The surface covered by the nanobody, on a bacterial nucleotidyltransferase domain-containing protein, combined acidic side chains on strands and loops with hydrophobic and charged ones on the surrounding helices. All structures and binding effects described here came from computation rather than measurement.

Target sequence: MVDATVMSAIRAYLDQVREAGIHVSRAVLFGSHARGQGGPDSDIDLVVIAPEFDPRPDRELVRRLWRVRATSDSRIEPIAAGVRQWEREDGSALLELARREGVEVG

Starting nanobody: QVKLEESGGGLVQAGGSLRLSCAASGRTDGIYFRGWFRQTPGKERELVAAITGTRGSTHYADSVKGRFTISRDNAKSTVYLQMNSLKPEDTAVYYCAATDIFTLEDYWGPGTQVTVSS

The two are predicted to dock like this:
Amino acid sequence: MVDATVMSAIRAYLDQVREAGIHVSRAVLFGSHARGQGGPDSDIDLVVIAPEFDPRPDRELVRRLWRVRATSDSRIEPIAAGVRQWEREDGSALLELARREGVEVG
Amino acid sequence: QVKLEESGGGLVQAGGSLRLSCAASGRTDGIYFRGWFRQTPGKERELVAAITGTRGSTHYADSVKGRFTISRDNAKSTVYLQMNSLKPEDTAVYYCAATDIFTLEDYWGPGTQVTVSS
């Protein structure tokens, strides 16, 4: 079960990402917090899924995710993924991990 | 470009141990994911273990939990897989992989054979 304060941090982050002009359709938390094993120093590993990242994330949009993180919660480590990119079975090894272990959170 | 090279594979008796190494060279500053996959002939590759992020979060397949340990040495750009209590079912070609956080491009090593005999 994901800790409620972590969920609140994620929701606040995603709201700020949307305010920054990225149309987040889904978000997937993976890693120790998704397993209920996260501590206060654990990363919040978060796949942010939006159409603006298809077919491949633009570097400026990825930097925007990291800029929003800087004014939100510094534990968040955002990974930009396109909607079609997330749906493909032959995607990146990182996304394969996130699909296997992840919990949808937004 | 990132180049990965595995080492440490071989033949070992059941119950034994091996340590795999994966050295990365080239432009590694965008690499977020480092991990190990394995594949037997005629089957899809499966994730074995991974280490991600700046804080080094670790991930394991259920079939290897408690037996395998992933670690990394950032100064050497190297990831290790310590494999203990090996079983014949662990026999496979083991591939290391890395993913760039910005492009989500994967880089793969050529693979190293691990064979566990009864």
């Amino acid at each position: 079960m994901v800790d409620a304060t972590v969920m609140s941090a994620i929701r606040a982050y995603l709201d700020q990402v949307r305010e920054a002009g990225i149309h987040v359709s889904r978000a997937v938390l993976f890693g120790s917090h998704a397993r209920g094993q996260g501590g206060p120093d654990s990363d919040i590993d978060l796949v942010v899924i939006a159409p603006e990242f298809d077919p491949r994330p633009d570097r400026e949009l990825v930097r925007r995710l990291w800029r929003v993180r800087a004014t939100s919660d510094s534990r968040i480590e955002p990974i930009a993924a396109g909607v079609r990119q997330w749906e493909r079975e032959d995607g990146s090894a990182l996304l394969e991990l996130a699909r296997r272990e992840g919990v949808e959170v937004g | 470009q990132v180049k990965l090279e595995e080492s440490g594979g071989g033949l070992v008796q059941a119950g034994g141990s091996l340590r795999l190494s994966c050295a990365a060279s080239g432009r590694t500053d965008g690499i977020y994911f480092r991990g190990w996959f394995r594949q037997t002939p005629g089957k899809e590759r499966e994730l074995v273990a991974a280490i991600t992020g700046t804080r080094g979060s670790t991930h394991y397949a259920d079939s290897v939990k408690g037996r395998f340990t992933i670690s990394r040495d950032n100064a050497k750009s190297t990831v290790y897989l310590q494999m203990n209590s090996l079983k014949p079912e662990d026999t496979a070609v083991y591939y290391c992989a890395a993913t760039d956080i910005f492009t989500l491009e994967d880089y793969w090593g050529p693979g190293t054979q691990v064979t566990v005999s009864s």

Residues were numbered sequentially along each chain, not by an antibody scheme. Among the binder's three recognition loops, CDR1 reached the target's Asp45, Ile79 and Leu94, CDR2 met Asp43, Glu77 and Leu97, and CDR3 touched Val62 and the stretch from Ser92 to Leu95. Each trial modified the baseline, the best design up to that point.

The first trial changed threonine 54 to serine in CDR2 and threonine 103 to asparagine in CDR3, with no predicted net effect on affinity. Ser54 lost the hydrogen bonds to the target's Glu77, and Asn103 lost the backbone hydrogen bond to its Arg56. These bonds may have contributed little, and the starting design remained the baseline.

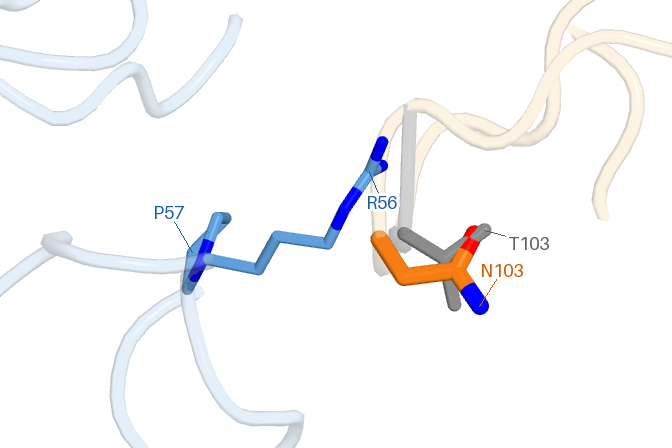
Threonine 103 to asparagine near the target's Arg56 and Pro57, with the old side chain gray, the new one orange and target residues blue, as in all close-ups. Dashes in these pictures mark polar contacts in a single prediction; the text follows the consensus of the predictions, so the two can differ.

Against the baseline, phenylalanine 102 to leucine with aspartate 106 to glycine, both in CDR3, lost on predicted binding. Leu102 still lay against the target's Val62, but Gly106 gave up the aspartate's packing on Ser92 and Ala93 and its hydrogen bond to the Ala93 backbone. A new contact from the binder's Trp108 to that alanine apparently did not compensate.

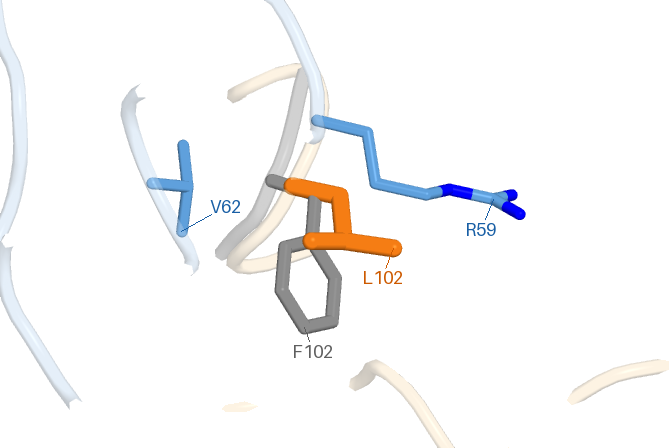
Phenylalanine 102 to leucine beside the target's Arg59 and Val62.

The variant carrying phenylalanine 102 to asparagine and aspartate 106 to glutamate looked, in prediction, like a far worse binder. No reliable pose emerged. A polar amide may have been a poor partner for the target's Val62, or the longer acid may have fitted badly at its Ala93.

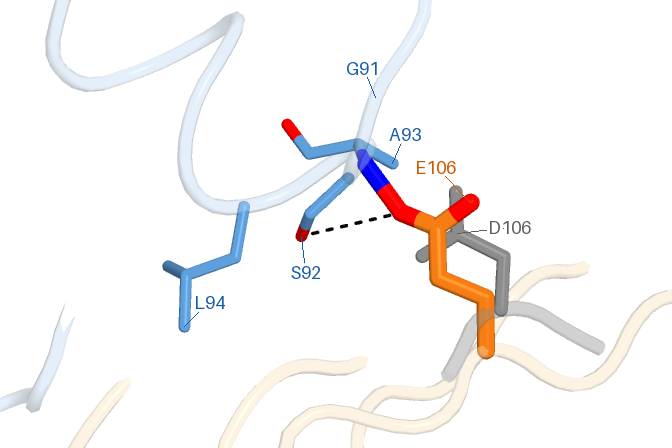
Aspartate 106 to glutamate beside the target's Gly91, Ser92, Ala93 and Leu94.

CDR3 was next changed by isoleucine 101 to leucine and threonine 103 to aspartate, and predicted binding improved. Where Ile101 had rested on the target's Ile79, Leu101 met Trp66, as did the binder's Tyr32. Asp103 lost the backbone hydrogen bond to the target's Arg56 and only grazed it, while in CDR2 Ser57 replaced the Arg55 backbone in bonding to the target's Asp43. Hydrophobic packing on the tryptophan offered a plausible explanation, although neither replacement was tested alone. This variant became the baseline.

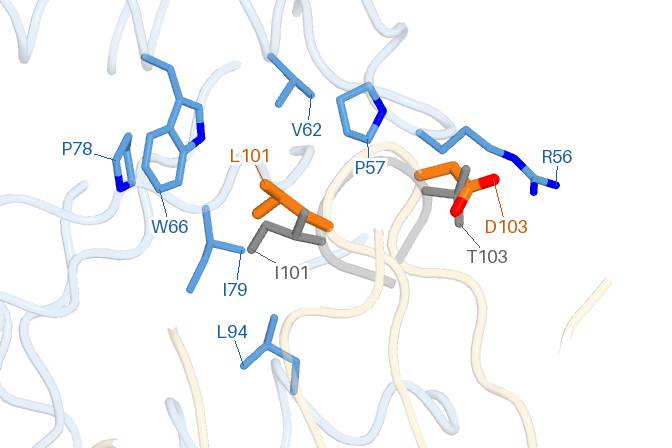
Isoleucine 101 to leucine and threonine 103 to aspartate, with the target's Arg56, Pro57, Trp66 and Ile79.

Glycine 53 to phenylalanine with serine 57 to proline, in CDR2, appeared to impair predicted binding severely. The complex could not be placed with confidence. Gly53 had lain close to the target's Glu77, perhaps without room for a ring, and proline lacked the hydroxyl with which Ser57 could bond to the target's Asp43.

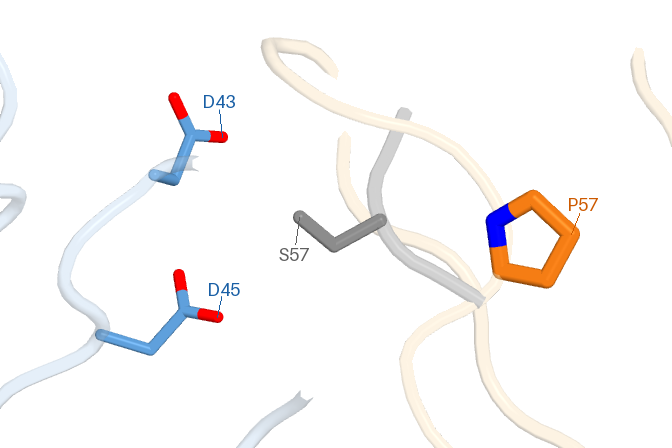
Serine 57 to proline near the target's Asp43 and Asp45, overlaid on the earlier design's pose.

Phenylalanine 102 to histidine with aspartate 103 to glutamate was flagged for a large predicted loss of affinity. Phe102 had by now lain against both Arg59 and Val62 of the target; the more polar histidine kept only the valine, and Glu103 found no stable partner. The binder's Tyr32 also lost its contacts with the target's Trp66 and Glu77, suggesting a disturbance beyond CDR3.

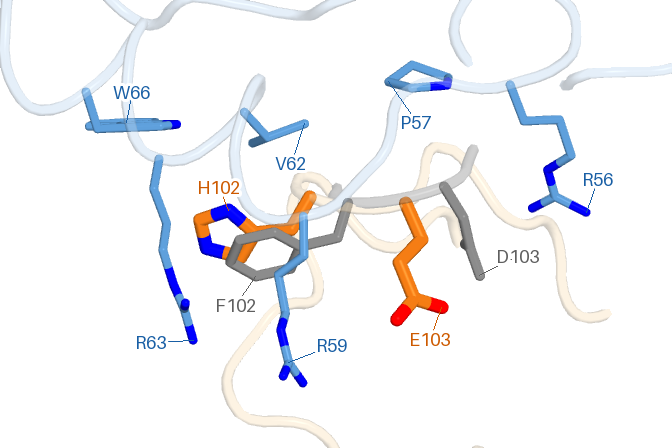
Phenylalanine 102 to histidine and aspartate 103 to glutamate, with the target's Arg56, Pro57, Arg59 and Val62.

Phenylalanine 33 to tyrosine, alone in CDR1, was predicted to bind less well than the baseline. Both rings packed against the target's Ala93, Leu94 and Leu97, so direct contacts did not explain the difference. Elsewhere, the binder's framework residues Phe37 and Leu47 lost their contacts with the target's Glu96 and Leu97, and Ser57 its bond to Asp43.

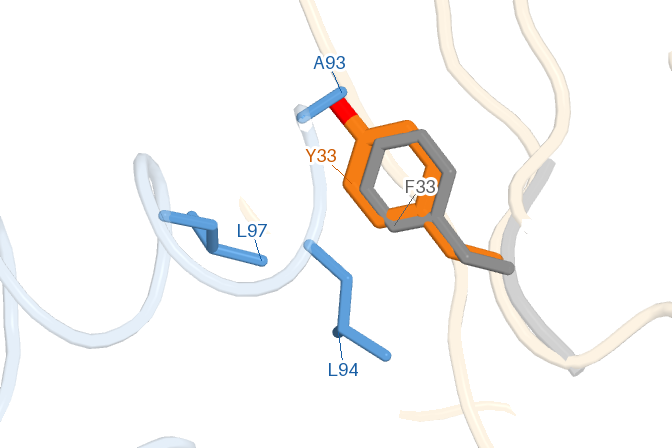
Phenylalanine 33 to tyrosine against the target's Ala93, Leu94 and Leu97.

With aspartate 103 to threonine and glutamate 105 to phenylalanine, the model suggested a worse binder. Position 103 remained peripheral, but the binder's Glu105 had formed a salt bridge with the target's Arg56, which the phenylalanine merely brushed. Removing both acids near an arginine probably cost electrostatic attraction, and the binder's Tyr32 also left the target's Trp66.

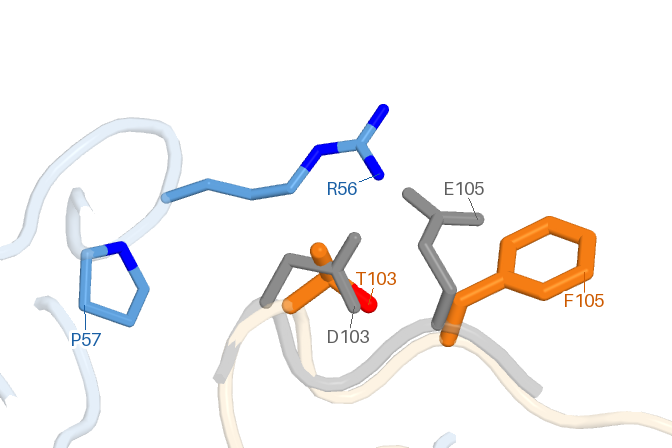
Aspartate 103 to threonine and glutamate 105 to phenylalanine near the target's Arg56 and Pro57.

The next replacements were histidine 59 to phenylalanine in CDR2 and threonine 99 to isoleucine in CDR3, and a large computed impairment followed. Phe59 stayed on the target's Phe30 and Leu97 but could not reproduce the histidine's hydrogen bond to Glu101. Ile99 added the target's Ala93 to its contact with Leu94, while the binder's Leu104 left Leu95 and its Glu105 lost the salt bridge. The bulkier isoleucine may have displaced CDR3.

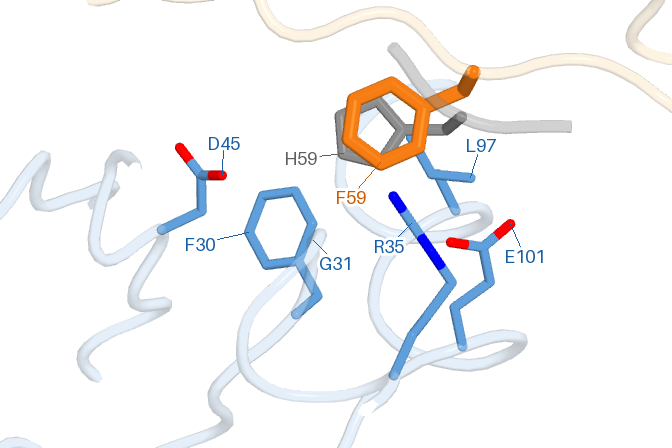
Histidine 59 to phenylalanine, with the target's Phe30, Gly31, Leu97 and Glu101.

Threonine 52 to asparagine with glycine 53 to aspartate, in CDR2, was expected to weaken binding greatly. No dependable pose was obtained. Both original residues had touched the target only lightly, but an aspartate here would have brought negative charge toward its Asp45 and Glu77, besides removing glycine's backbone freedom.

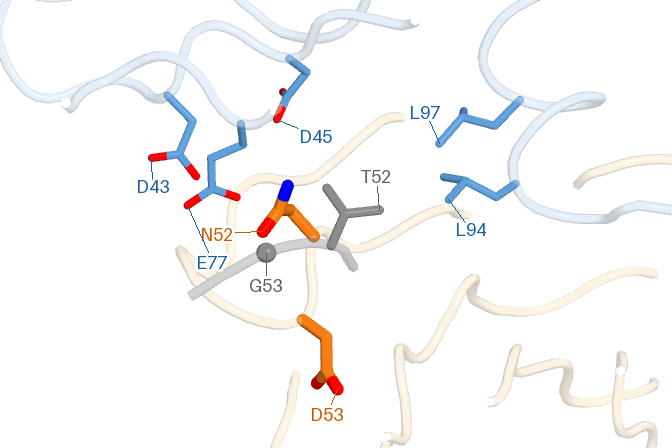
Threonine 52 to asparagine and glycine 53 to aspartate near the target's Asp43, Asp45 and Glu77, overlaid on the earlier design's pose.

Threonine 52 to tryptophan with histidine 59 to tyrosine was flagged for a predicted gain of affinity. Where threonine had barely reached the target, Trp52 packed against its Phe30, Asp45 and Leu97 and hydrogen-bonded to Asp45, which the binder's Tyr32 released. An indole, with its broad face and single donor, seemed well suited to this mixed site. Tyr59 kept the target's Leu97 but lost Phe30 and Glu101, showing that the bond to Glu101 was dispensable in this combination. The pair entered the baseline together.

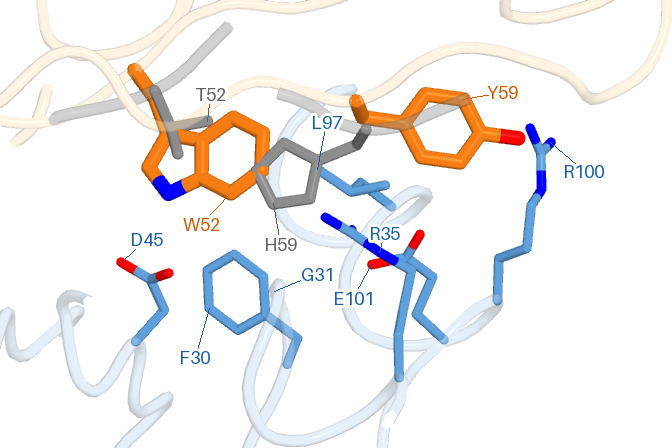
Threonine 52 to tryptophan and histidine 59 to tyrosine, with the target's Phe30, Asp45, Leu97 and Glu101.

Against this baseline, tyrosine 32 to alanine with aspartate 106 to alanine lost heavily on computed binding. Tyr32 had packed on the target's Trp66, Ile79 and Leu94 and hydrogen-bonded to Glu77, none of which a methyl group maintained. Ala106 only skimmed the target's Ser92, and the binder's Leu101 lost Trp66, suggesting that the tyrosine had supported it.

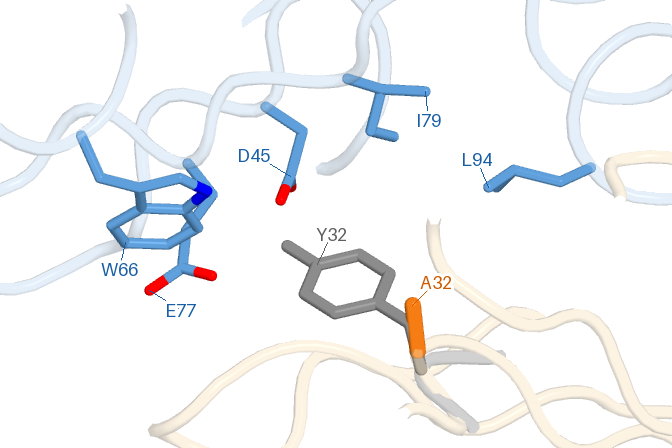
Tyrosine 32 to alanine among the target's Trp66, Glu77, Ile79 and Leu94.

The variant with leucine 101 to lysine and phenylalanine 102 to isoleucine looked like a much poorer binder in the model. Lys101 still met the target's Trp66, and Ile102 its Arg59 and Val62, but the binder's Tyr32 and Thr54 lost packing on Trp66 and Glu77, respectively. The cost may have come from placing a charge on a hydrophobic patch or from losing the aromatic ring.

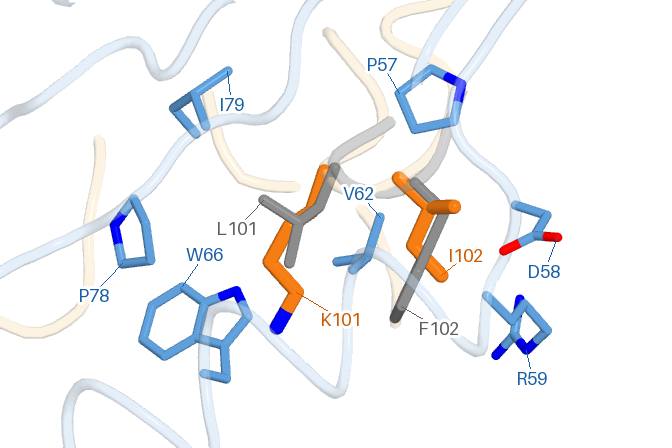
Leucine 101 to lysine and phenylalanine 102 to isoleucine, with the target's Arg59, Val62 and Trp66.

CDR2 was then changed by tryptophan 52 to leucine and arginine 55 to glycine, and predicted binding fell sharply. Leu52 retained packing on the target's Phe30 and Asp45 but lost Leu97 and the hydrogen bond. Gly55 offered only a backbone bond to the target's Asp43, where arginine had formed a salt bridge and also bonded to the Asp41 backbone. New bonds from the binder's Tyr32 and Ser57 to the target's Asp45 apparently fell short of replacing these interactions.

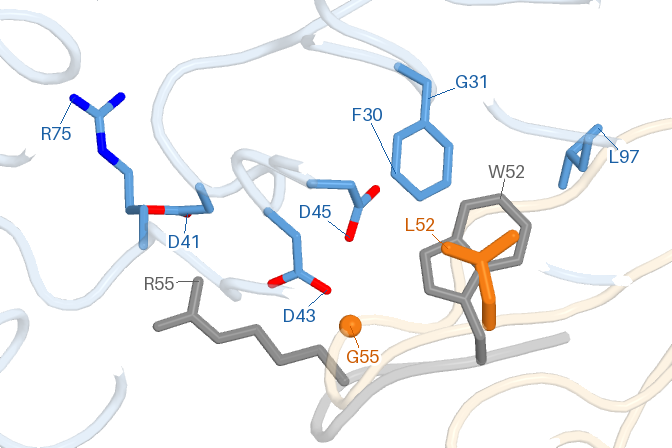
Tryptophan 52 to leucine and arginine 55 to glycine, with the target's Phe30, Asp41, Asp43, Asp45 and Leu97.

Phenylalanine 33 to tyrosine, tried again on the newer baseline, appeared to improve predicted binding. Phe33 had by then touched only the target's Ala93 and Leu94, and tyrosine restored the contact with Leu97, although the binder's Leu47 lost it. Since the same replacement had been unfavorable before Trp52 and Tyr59 were present, its value seemed to depend on those neighbors. Tyr33 was carried forward.

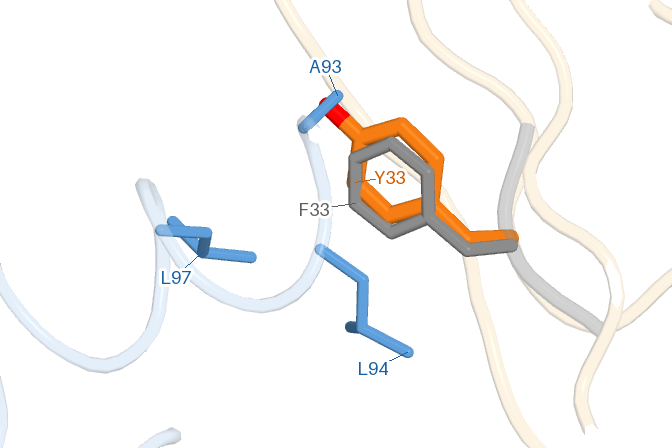
Phenylalanine 33 to tyrosine beside the target's Ala93, Leu94 and Leu97.

Tyrosine 32 to glutamate with leucine 104 to isoleucine was flagged for a severe loss of modelled affinity. The pose became uncertain. Glutamate would have removed the ring from the target's Trp66 and Ile79 and brought a like charge toward Glu77. Isoleucine's different branching may also have upset the fit of Leu104 against the target's Ile79 and Leu95.

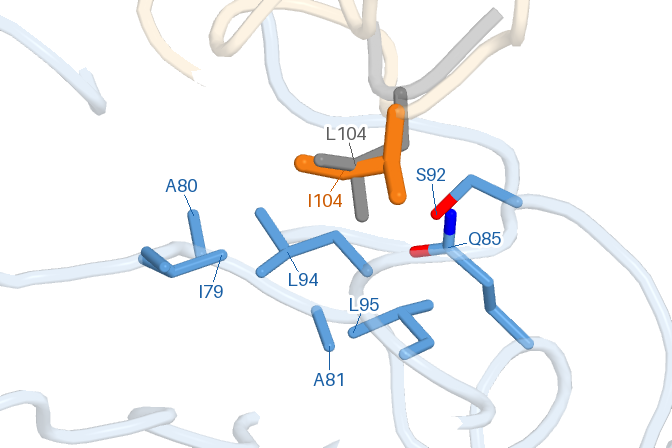
Leucine 104 to isoleucine, with the target's Ile79, Leu94 and Leu95.

Glycine 53 to arginine with serine 57 to asparagine was predicted to bind far less well than the baseline. No convincing pose was found, although arginine might have complemented the target's acids. Aromatic, acidic and basic residues at position 53 had now all accompanied this result, suggesting a need for glycine's size or flexibility. Each had come with a second replacement, however, here one that altered the binder's hydrogen-bond partner for the target's Asp43.

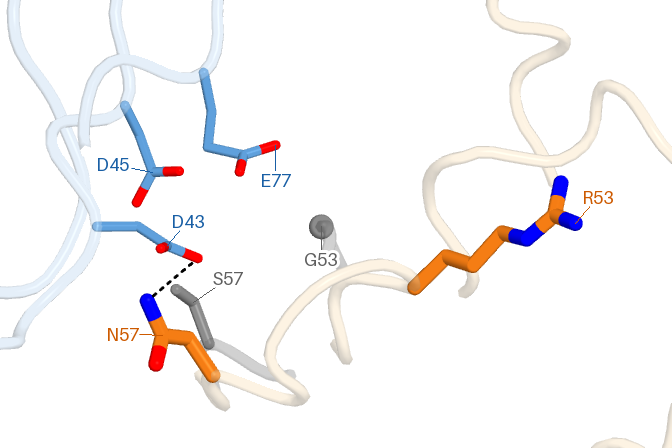
Glycine 53 to arginine and serine 57 to asparagine near the target's Asp43, Asp45 and Glu77.

The best design overall thus differed from the start by Tyr33, Trp52, Tyr59, Leu101 and Asp103. It was predicted to bind far better, through a confidently modelled interface.

Final nanobody: QVKLEESGGGLVQAGGSLRLSCAASGRTDGIYYRGWFRQTPGKERELVAAIWGTRGSTYYADSVKGRFTISRDNAKSTVYLQMNSLKPEDTAVYYCAATDLFDLEDYWGPGTQVTVSS

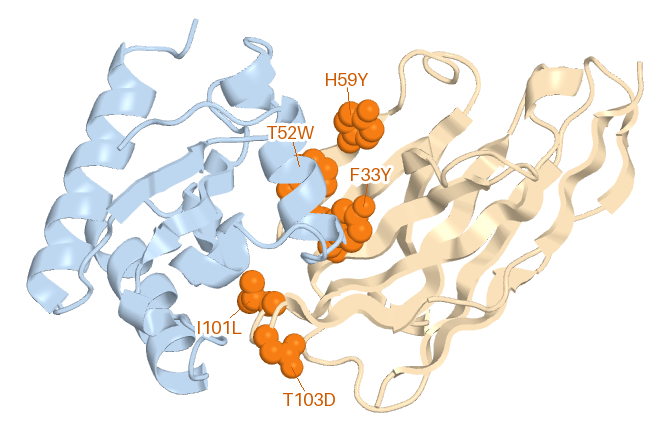
The final complex, with the target pale blue, the binder pale orange and side chains differing from the start shown as orange spheres.

The predictions favored aromatic and aliphatic side chains over the target's hydrophobic patches, with hydrogen-bond donors beside its acids. The binder's Tyr32 and Trp52 served both purposes, the former spanning the target's Trp66, Ile79, Leu94 and Glu77, the latter its Phe30, Leu97 and Asp45. In CDR3, leucine at 101, phenylalanine at 102 and leucine at 104 covered the target's Trp66, Val62 and Leu95, respectively. Tyrosines at binder positions 33 and 59 met the target's Leu97, the former being favored only once Trp52 and Tyr59 were in place. Polar support came from the binder's Arg55 and Ser57 at the target's Asp43, and from its Asp106 at the Ala93 backbone.

Because most replacements were paired, these preferences remained inferences. The predictions disfavored any side chain tried in place of the binder's Gly53, removal of the rings at 32, 52 or 102, loss of Arg55 or Asp106, and added charge at 32 or 101, where the target presented a largely hydrophobic face.